Swapping side chains in an antibody Fv against a DUF3310 protein

The target is a DUF3310 domain-containing protein from Jeotgalibaca porci.

Target sequence: MALVENDMINQPLHYVGEQGLEVEVVLQNFIPRYEDPYVGHRIASAIEYLLRSPLKNGQQDIEKARKNLDQALVYMEAIE

Starting Fv, numbered sequentially along each chain: VH: QVQLVQSGAEMKKPGSSVKVSCKASGGTSYYSRIDWVRQAPGQGLEWMGGINLNLGTPKYAEKFQGRLTITADRATNTAYMELSSLRFEDTAIYYCARLLFKLGPDRFKIYWGQGTLVTVSS VL: DIVMTQSPLSLPVTPGEPASISCRSNQSKGLKKPVFPVNWYLQRPGQSPQVLIYFTDDRAPGVPDRFSGSGSGTDFTLKISRVEAEDVGVYYCMQEFKGKITFGPGTKVDIK

Backbone model:
């Protein structure tokens, strides 16, 4: 298959779902809804860690997701 | 490798308009935004506005509202700024800067273009 | 609208010595928690700006570890542990808040 220029098929297995849905596609669809890019970045990072956890770092990735969510809340409080 | 290449220097008269391009290449991402920042001779950096390349919705600094139009062409991954009713004090180097998010390590990246000198004189 | 200040505005340095630059934001008062993050940029003579630090204290890839950032409340600091000749230029802090980007006035670092 000549899909060399399409980076979406070169994603690590831990970013590809059982039916081929990729984490990057999910993030592209939802993260731009966050008006503030620093909040968006932290939310996106948390989602990435949560979805990759079973095939990569397990509980450690859950802890990383939690830290990103905590930081997102700090930013959101500052924006208020 | 991510690169931002801007259009060349411009010589303009007062009252005219200038359009500057910023072509982004390289770097896969799920979020990309281009901001425009200018620097008058001997002065600091001044944010003018920006555009989210994923959504195409521009934002403007209040100072430039009404004179500045920011657009993007997603097919060519190029952002544009057009500044109208040029004055002598609009003489500056105009930079584009790209904010992008990507998966994996190094998730949050900022890159700057080479700058475009716009000189407004009679 | 945020106002960013920097201190000092001019910083003559001797190579090998430490340097420190302060940045202050007038972002909304009354916050007890860490404030919104600041980025630091270096503009070397005749060049475009480059990012040194984002999120107050995260070094950008390829930036030497002699650069470090920190912040508490509305006050942020960039430190250079041992200044080198290539570190001359103008340092800007920047904060993005509620969709607006504001730069500090810049700190010119130069060799004595």

All structures and binding outcomes here are computer predictions, not measurements.

1. The first trial is light-chain Phe36Ile, in CDR-L1, where the phenylalanine rests against target Asp36, Tyr38, Ala78 and Ile79. With this swap in place, predicted binding is about the same as for the starting design, which remains the baseline. Isoleucine gives up those contacts and meets target Tyr75 instead, so the position seems to tolerate a smaller hydrophobic side chain.

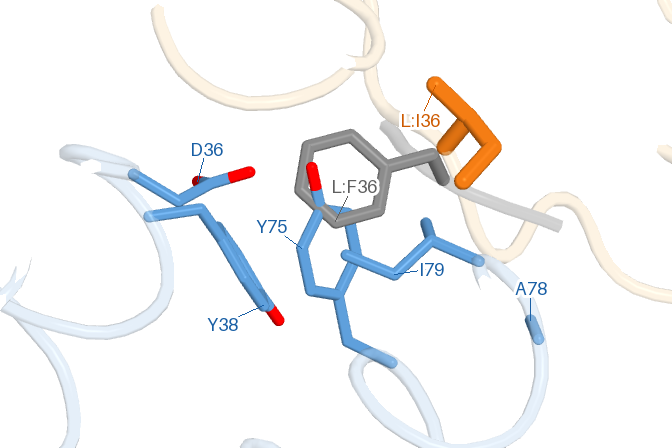
Light-chain Phe36Ile, with the old side chain gray, the new one orange, and target Asp36, Tyr38, Tyr75, Ala78 and Ile79 blue. The close-ups each come from a single predicted structure, whose polar contacts are dashed; the text counts only contacts that most of the models share.

2. Heavy-chain Phe101Asn replaces a CDR-H3 ring that lies against target Ile31, Pro37 and His41. The variant behaves as a poorer binder than the baseline in the model and is set aside. Asparagine only grazes Pro37 and His41, and heavy-chain Leu99 also loses touch with Pro37. A small polar amide probably cannot cover this largely nonpolar patch.

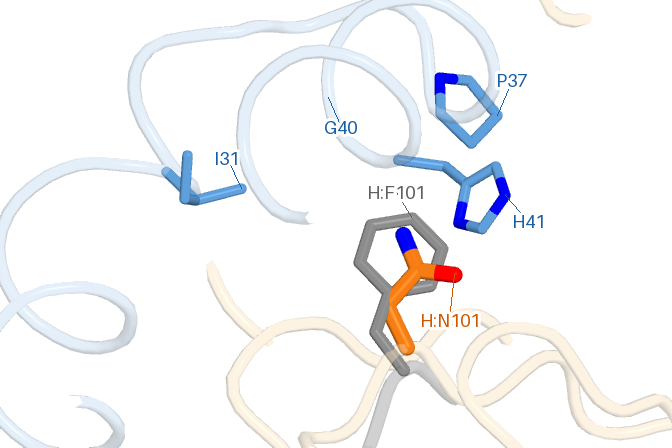
Heavy-chain Phe101Asn beside target Ile31, Pro37, Gly40 and His41.

3. Heavy-chain Arg107Asn is also in CDR-H3. The arginine touches target His41, hydrogen-bonds to Tyr49 and forms a salt bridge with Glu48, while lying near the positive Arg52. With asparagine present, the antibody's hold is predicted to tighten, and this becomes the baseline. Asn107 hydrogen-bonds to target His41 and Ser45, and the light chain gains contacts with target Tyr38 and Arg42. Short hydrogen bonds to the helix, with no repulsion from Arg52, appear to outweigh the lost salt bridge.

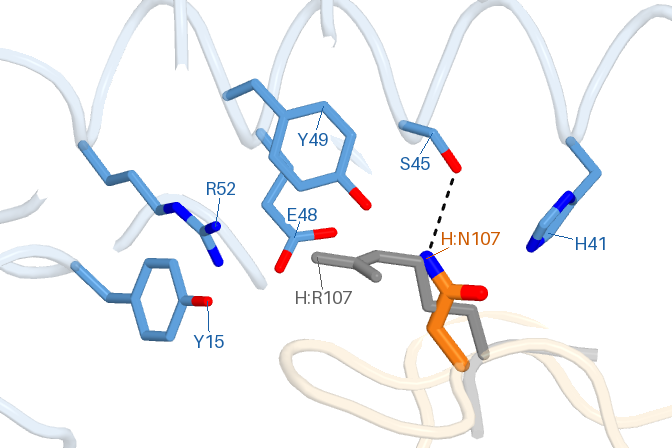
Heavy-chain Arg107Asn among target His41, Ser45, Glu48, Tyr49 and Arg52.

4. Heavy-chain Tyr31Arg changes a CDR-H1 residue that leans on target Pro32. The antibody is now predicted to bind far less readily, and the baseline stands. The model finds no reliable arrangement for the complex, so there are no new contacts to interpret. A flexible, charged chain may be a poor substitute for a broad ring against proline.

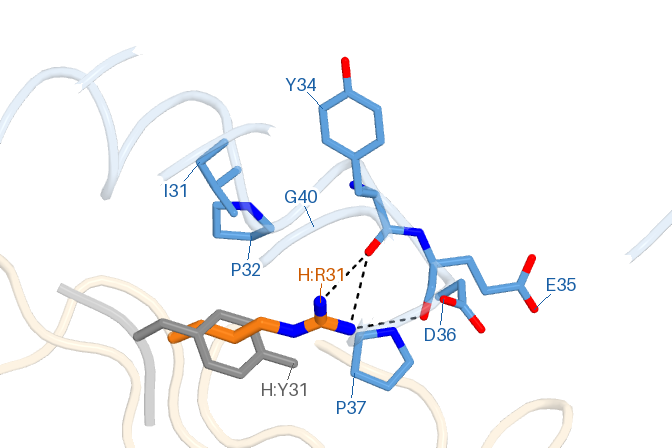
Heavy-chain Tyr31Arg near target Ile31, Pro32, Tyr34 and Pro37.

5. Light-chain Asp58Ala removes a CDR-L2 carboxylate that just brushes target Arg42. With alanine in place, predicted binding is weaker than for the baseline, so the aspartate stays. Alanine makes no lasting contact. Heavy-chain Pro105 meets target Glu48 and Tyr49, but heavy-chain Asn107 loses its hydrogen bonds to His41 and Ser45. The aspartate may help through attraction to Arg42, which can act without close contact.

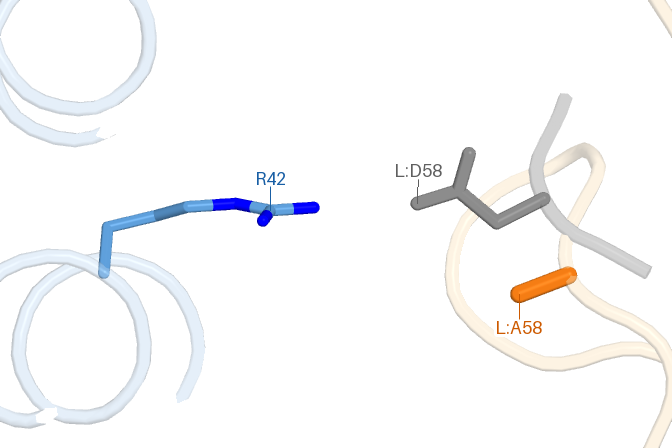
Light-chain Asp58Ala with target Arg42.

6. Heavy-chain Phe101Gly removes the side chain that covers target Ile31, Pro37 and His41. The variant is predicted to be a severely compromised binder and is dropped. No dependable binding geometry emerges. Glycine does worse than asparagine did on the starting design, suggesting that this spot needs nonpolar bulk, though glycine may also loosen the loop.

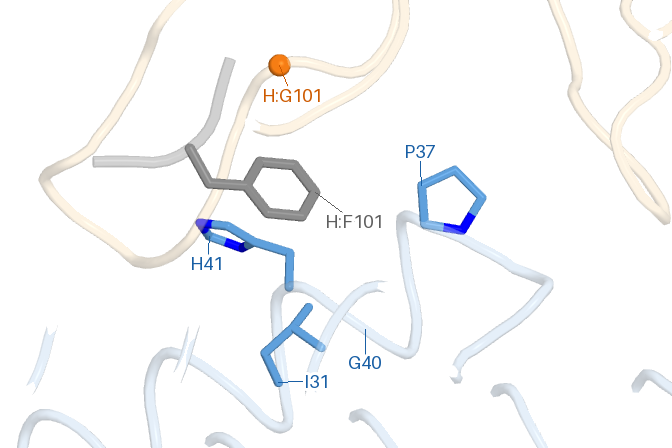
Heavy-chain Phe101Gly laid onto the earlier design's pose, with target Ile31, Pro37, Gly40 and His41.

7. Heavy-chain Leu103Phe enlarges a CDR-H3 residue that sits against target Tyr15, Glu24 and Glu48. With phenylalanine present, the modelled hold loosens sharply, and leucine is retained. The ring keeps those partners and also reaches target Val23 and Leu27, but heavy-chain Asn107 loses its bonds to His41 and Ser45. The extra bulk probably shifts the loop, so more contact at one residue need not make a better interface.

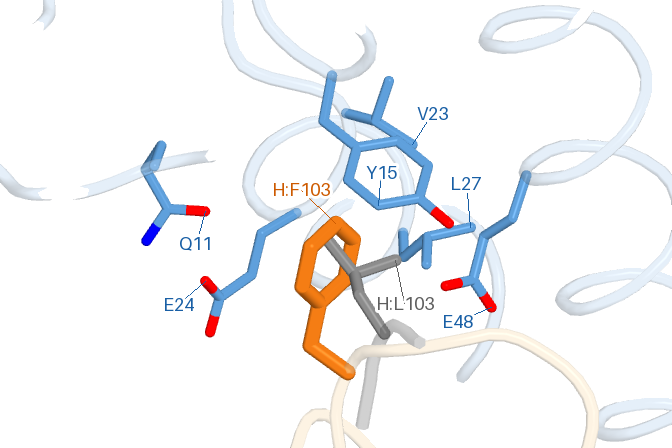
Heavy-chain Leu103Phe among target Tyr15, Val23, Glu24, Leu27 and Glu48.

8. Heavy-chain Tyr31His puts a different ring in place of the tyrosine resting on target Pro32. The antibody is predicted to bind much less readily, leaving the baseline unchanged. Histidine scarcely reaches Pro32, and hydrogen bonds disappear between heavy-chain Asn107 and target His41, and between light-chain Asn39 and target Tyr38. Aromatic character alone seems insufficient: tyrosine's larger, less polar face probably matters.

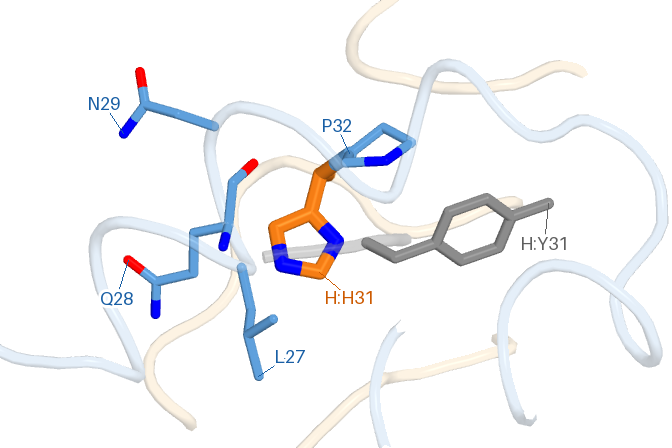
Heavy-chain Tyr31His, with the old binder laid onto the new pose, near target Leu27, Gln28, Asn29 and Pro32.

9. Heavy-chain Gly104Lys adds a side chain where the CDR-H3 backbone hydrogen-bonds to target Tyr15 and Glu48. With lysine in place, computed binding is far weaker than for the baseline, and the swap is discarded. The backbone bond to Glu48 survives, but the one to Tyr15 goes, as do those from heavy-chain Asn107 to His41 and Ser45. Lysine forms no salt bridge with Glu48, and the loop probably depends on glycine's small size or backbone freedom.

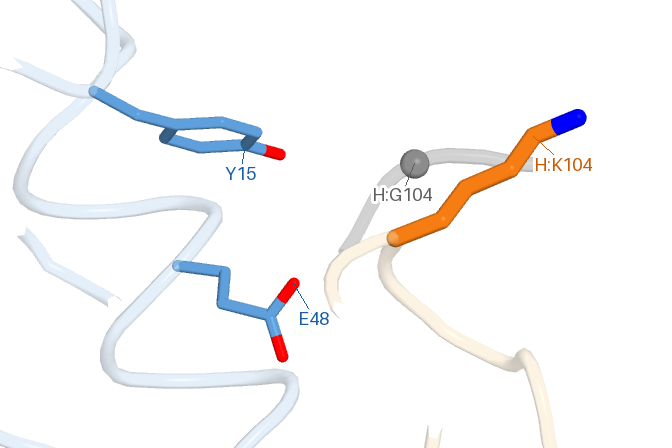
Heavy-chain Gly104Lys beside target Tyr15 and Glu48.

10. Heavy-chain Arg33Ile replaces a CDR-H1 residue that only skims target Pro37. The variant is predicted to be an improved binder and becomes the baseline, carrying Asn107 with it. Isoleucine settles against Pro37, while heavy-chain Tyr30 and Tyr31 gain contacts with target Glu24 and Ile31, respectively. A compact hydrocarbon likely suits the proline ring better than a long, charged side chain does.

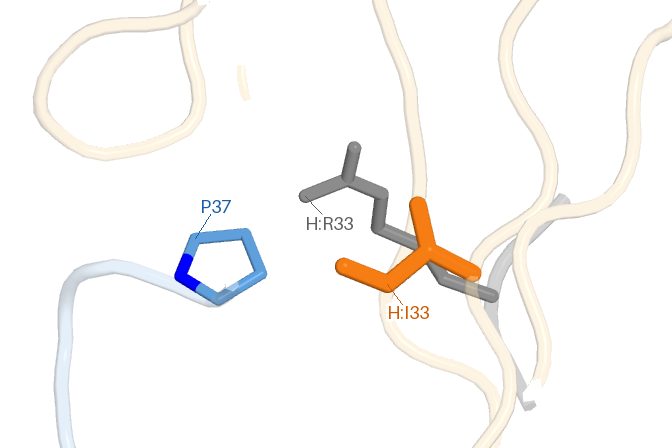
Heavy-chain Arg33Ile with target Pro37.

11. Light-chain Met94Phe alters a CDR-L3 residue in marginal contact with target Tyr38. With phenylalanine present, the hold is expected to loosen greatly, so methionine stays. The ring makes no consistent contact with the target, and the contacts do not explain so large a drop. One possibility is that it disturbs packing within the antibody.

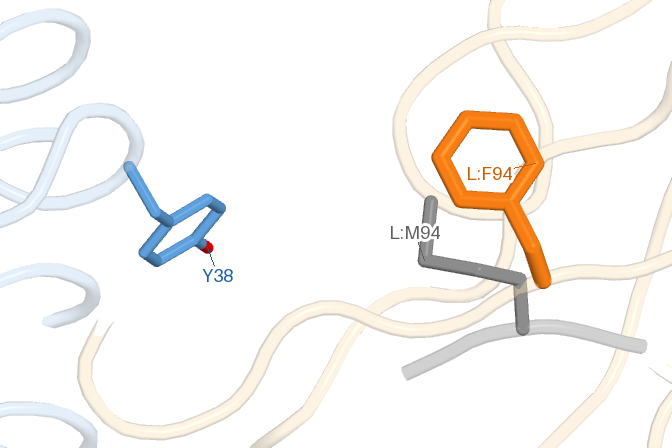
Light-chain Met94Phe with target Tyr38.

12. Heavy-chain Tyr31Arg returns on the baseline containing Ile33, where the tyrosine touches target Ile31, Pro32 and Pro37. The antibody is again predicted to bind far less readily, and tyrosine is kept. This time arginine touches Ile31 and hydrogen-bonds to the target backbone at Ile31 and Tyr34, but it leaves both prolines. Together with the histidine result, this suggests that broad ring packing counts for more here than added polar bonds.

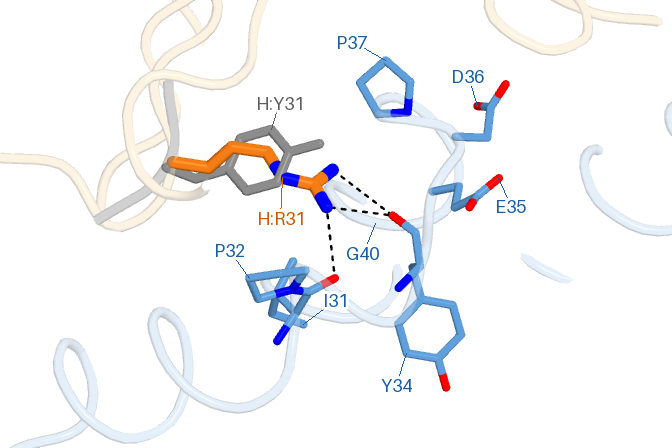
Heavy-chain Tyr31Arg among target Ile31, Pro32, Tyr34, Glu35 and Pro37.

13. Heavy-chain Ile33Gly strips away the side chain lying against target Pro37. With glycine in place, predicted binding is much weaker than for the baseline, so isoleucine remains. Glycine has no stable target contact, and heavy-chain Tyr30 and Tyr31 lose the contacts they gained in trial 10. The benefit of isoleucine therefore seems to come from filling this space, beyond simply removing arginine's charge.

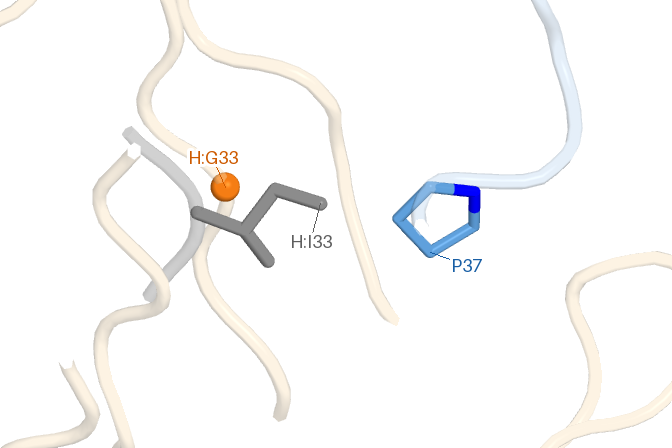
Heavy-chain Ile33Gly with target Pro37.

14. Heavy-chain Asn54Ser shortens a CDR-H2 residue that touches target Pro32. The variant behaves as a better binder in the model and becomes the baseline, retaining Ile33 and Asn107. Serine still touches Pro32. The light chain gains contacts with target Glu35, Tyr38 and Tyr75, while heavy-chain Lys59 loses its salt bridge to Glu35. The smaller side chain may let the antibody seat differently, though the local contact does not explain the gain.

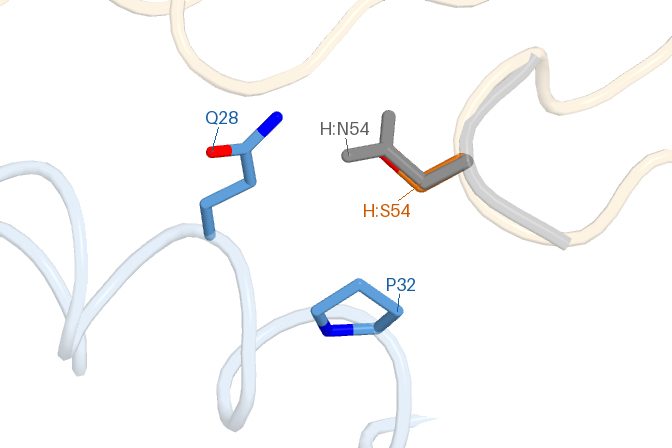
Heavy-chain Asn54Ser near target Gln28 and Pro32.

15. Light-chain Gly99Arg introduces a positive charge in CDR-L3, where glycine lightly touches target Glu35, Asp36 and Pro37. With arginine present, the predicted hold loosens markedly, and the swap is not kept. Arginine only grazes the same residues and forms no salt bridge. In the heavy chain, Leu103 loses target Glu48 and Gly104 loses its bond to Tyr15. The added bulk may shift the antibody without earning anything from the nearby acids.

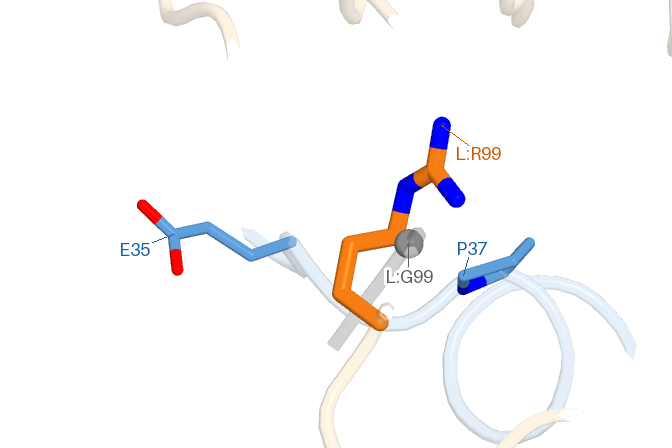
Light-chain Gly99Arg beside target Glu35 and Pro37.

16. Light-chain Glu96Leu replaces a CDR-L3 residue that lies against target Pro37 and Tyr38, close to the similarly charged Asp36. The antibody is now computed to bind much less readily, and the baseline stands. Leucine keeps both contacts and removes the repulsion, yet light-chain Asn39 loses packing against target Tyr38, and heavy-chain Gly104 and Asn107 lose bonds to Tyr15 and His41. The glutamate may support the arrangement of the loops, which its own contacts would not reveal.

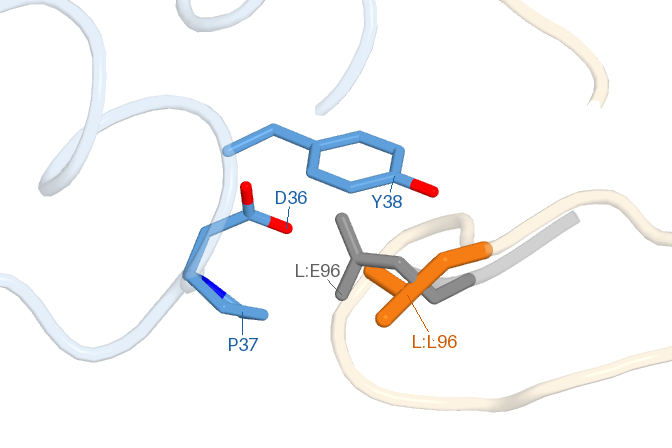
Light-chain Glu96Leu with target Asp36, Pro37 and Tyr38.

17. Light-chain Phe97Leu trims a CDR-L3 residue resting on target Ile79. With leucine in place, predicted binding is far weaker than for the baseline, and phenylalanine is retained. Leucine still touches Ile79, but heavy-chain Asn107 loses its bond to target His41 and heavy-chain Phe108 leaves Tyr38. The ring may help position the antibody, although the contact with Ile79 cannot account for the result.

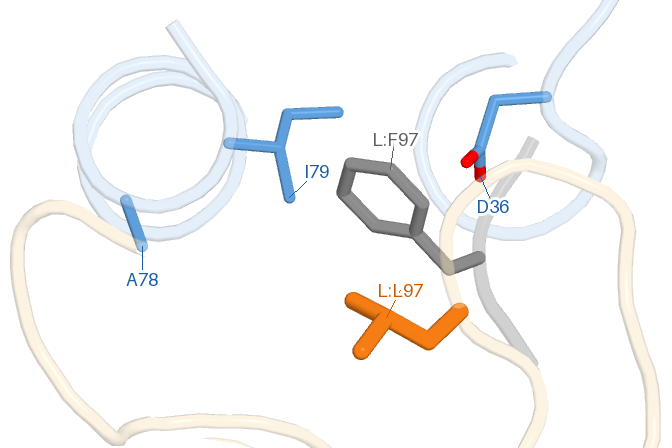
Light-chain Phe97Leu near target Asp36, Ala78 and Ile79.

The best design carries heavy-chain Arg33Ile, Asn54Ser and Arg107Asn, with the light chain unchanged. It is predicted to bind far better than the starting design, and its interface is modelled with confidence.

Final Fv: VH: QVQLVQSGAEMKKPGSSVKVSCKASGGTSYYSIIDWVRQAPGQGLEWMGGINLSLGTPKYAEKFQGRLTITADRATNTAYMELSSLRFEDTAIYYCARLLFKLGPDNFKIYWGQGTLVTVSS VL: DIVMTQSPLSLPVTPGEPASISCRSNQSKGLKKPVFPVNWYLQRPGQSPQVLIYFTDDRAPGVPDRFSGSGSGTDFTLKISRVEAEDVGVYYCMQEFKGKITFGPGTKVDIK

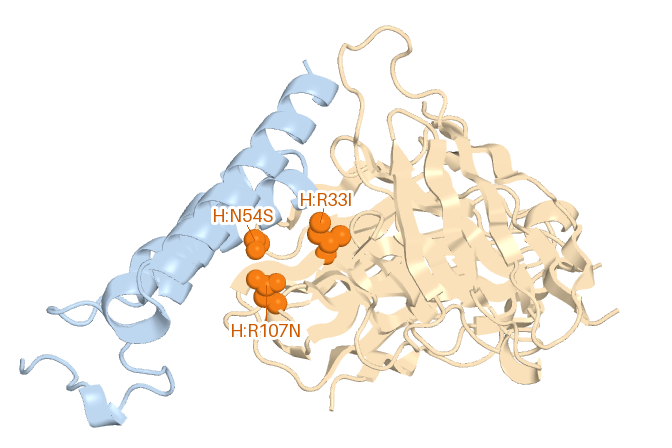
The whole final complex, with the target pale blue, the antibody pale orange and the side chains that differ from the start as orange spheres.

For this target, the predictions favor nonpolar coverage of Ile31, Pro32, Pro37 and the neighboring His41. On the heavy chain, that means tyrosine at 31, a compact hydrophobe such as isoleucine at 33 and phenylalanine at 101, with a small serine at 54. Target His41 and Ser45 suit a short, neutral hydrogen-bonding residue, heavy-chain Asn107, and loss of one or both of its bonds accompanies many of the weaker predictions. Near target Tyr15 and Glu48, the predictions favor heavy-chain Leu103 and the bare backbone of Gly104.

The light chain covers target Tyr38, Tyr75 and Ile79. Its position 36 accepts either phenylalanine or isoleucine in the starting design, whereas Asp58, Met94, Glu96, Phe97 and Gly99 each fare better in the model than the replacement tried. The predictions argue against shrinking the side chains that cover target Pro37, adding bulk at heavy-chain 103 or 104, and judging a swap by nearby charges alone. They favor side chains that fit locally while preserving the CDR-H3 hydrogen bonds.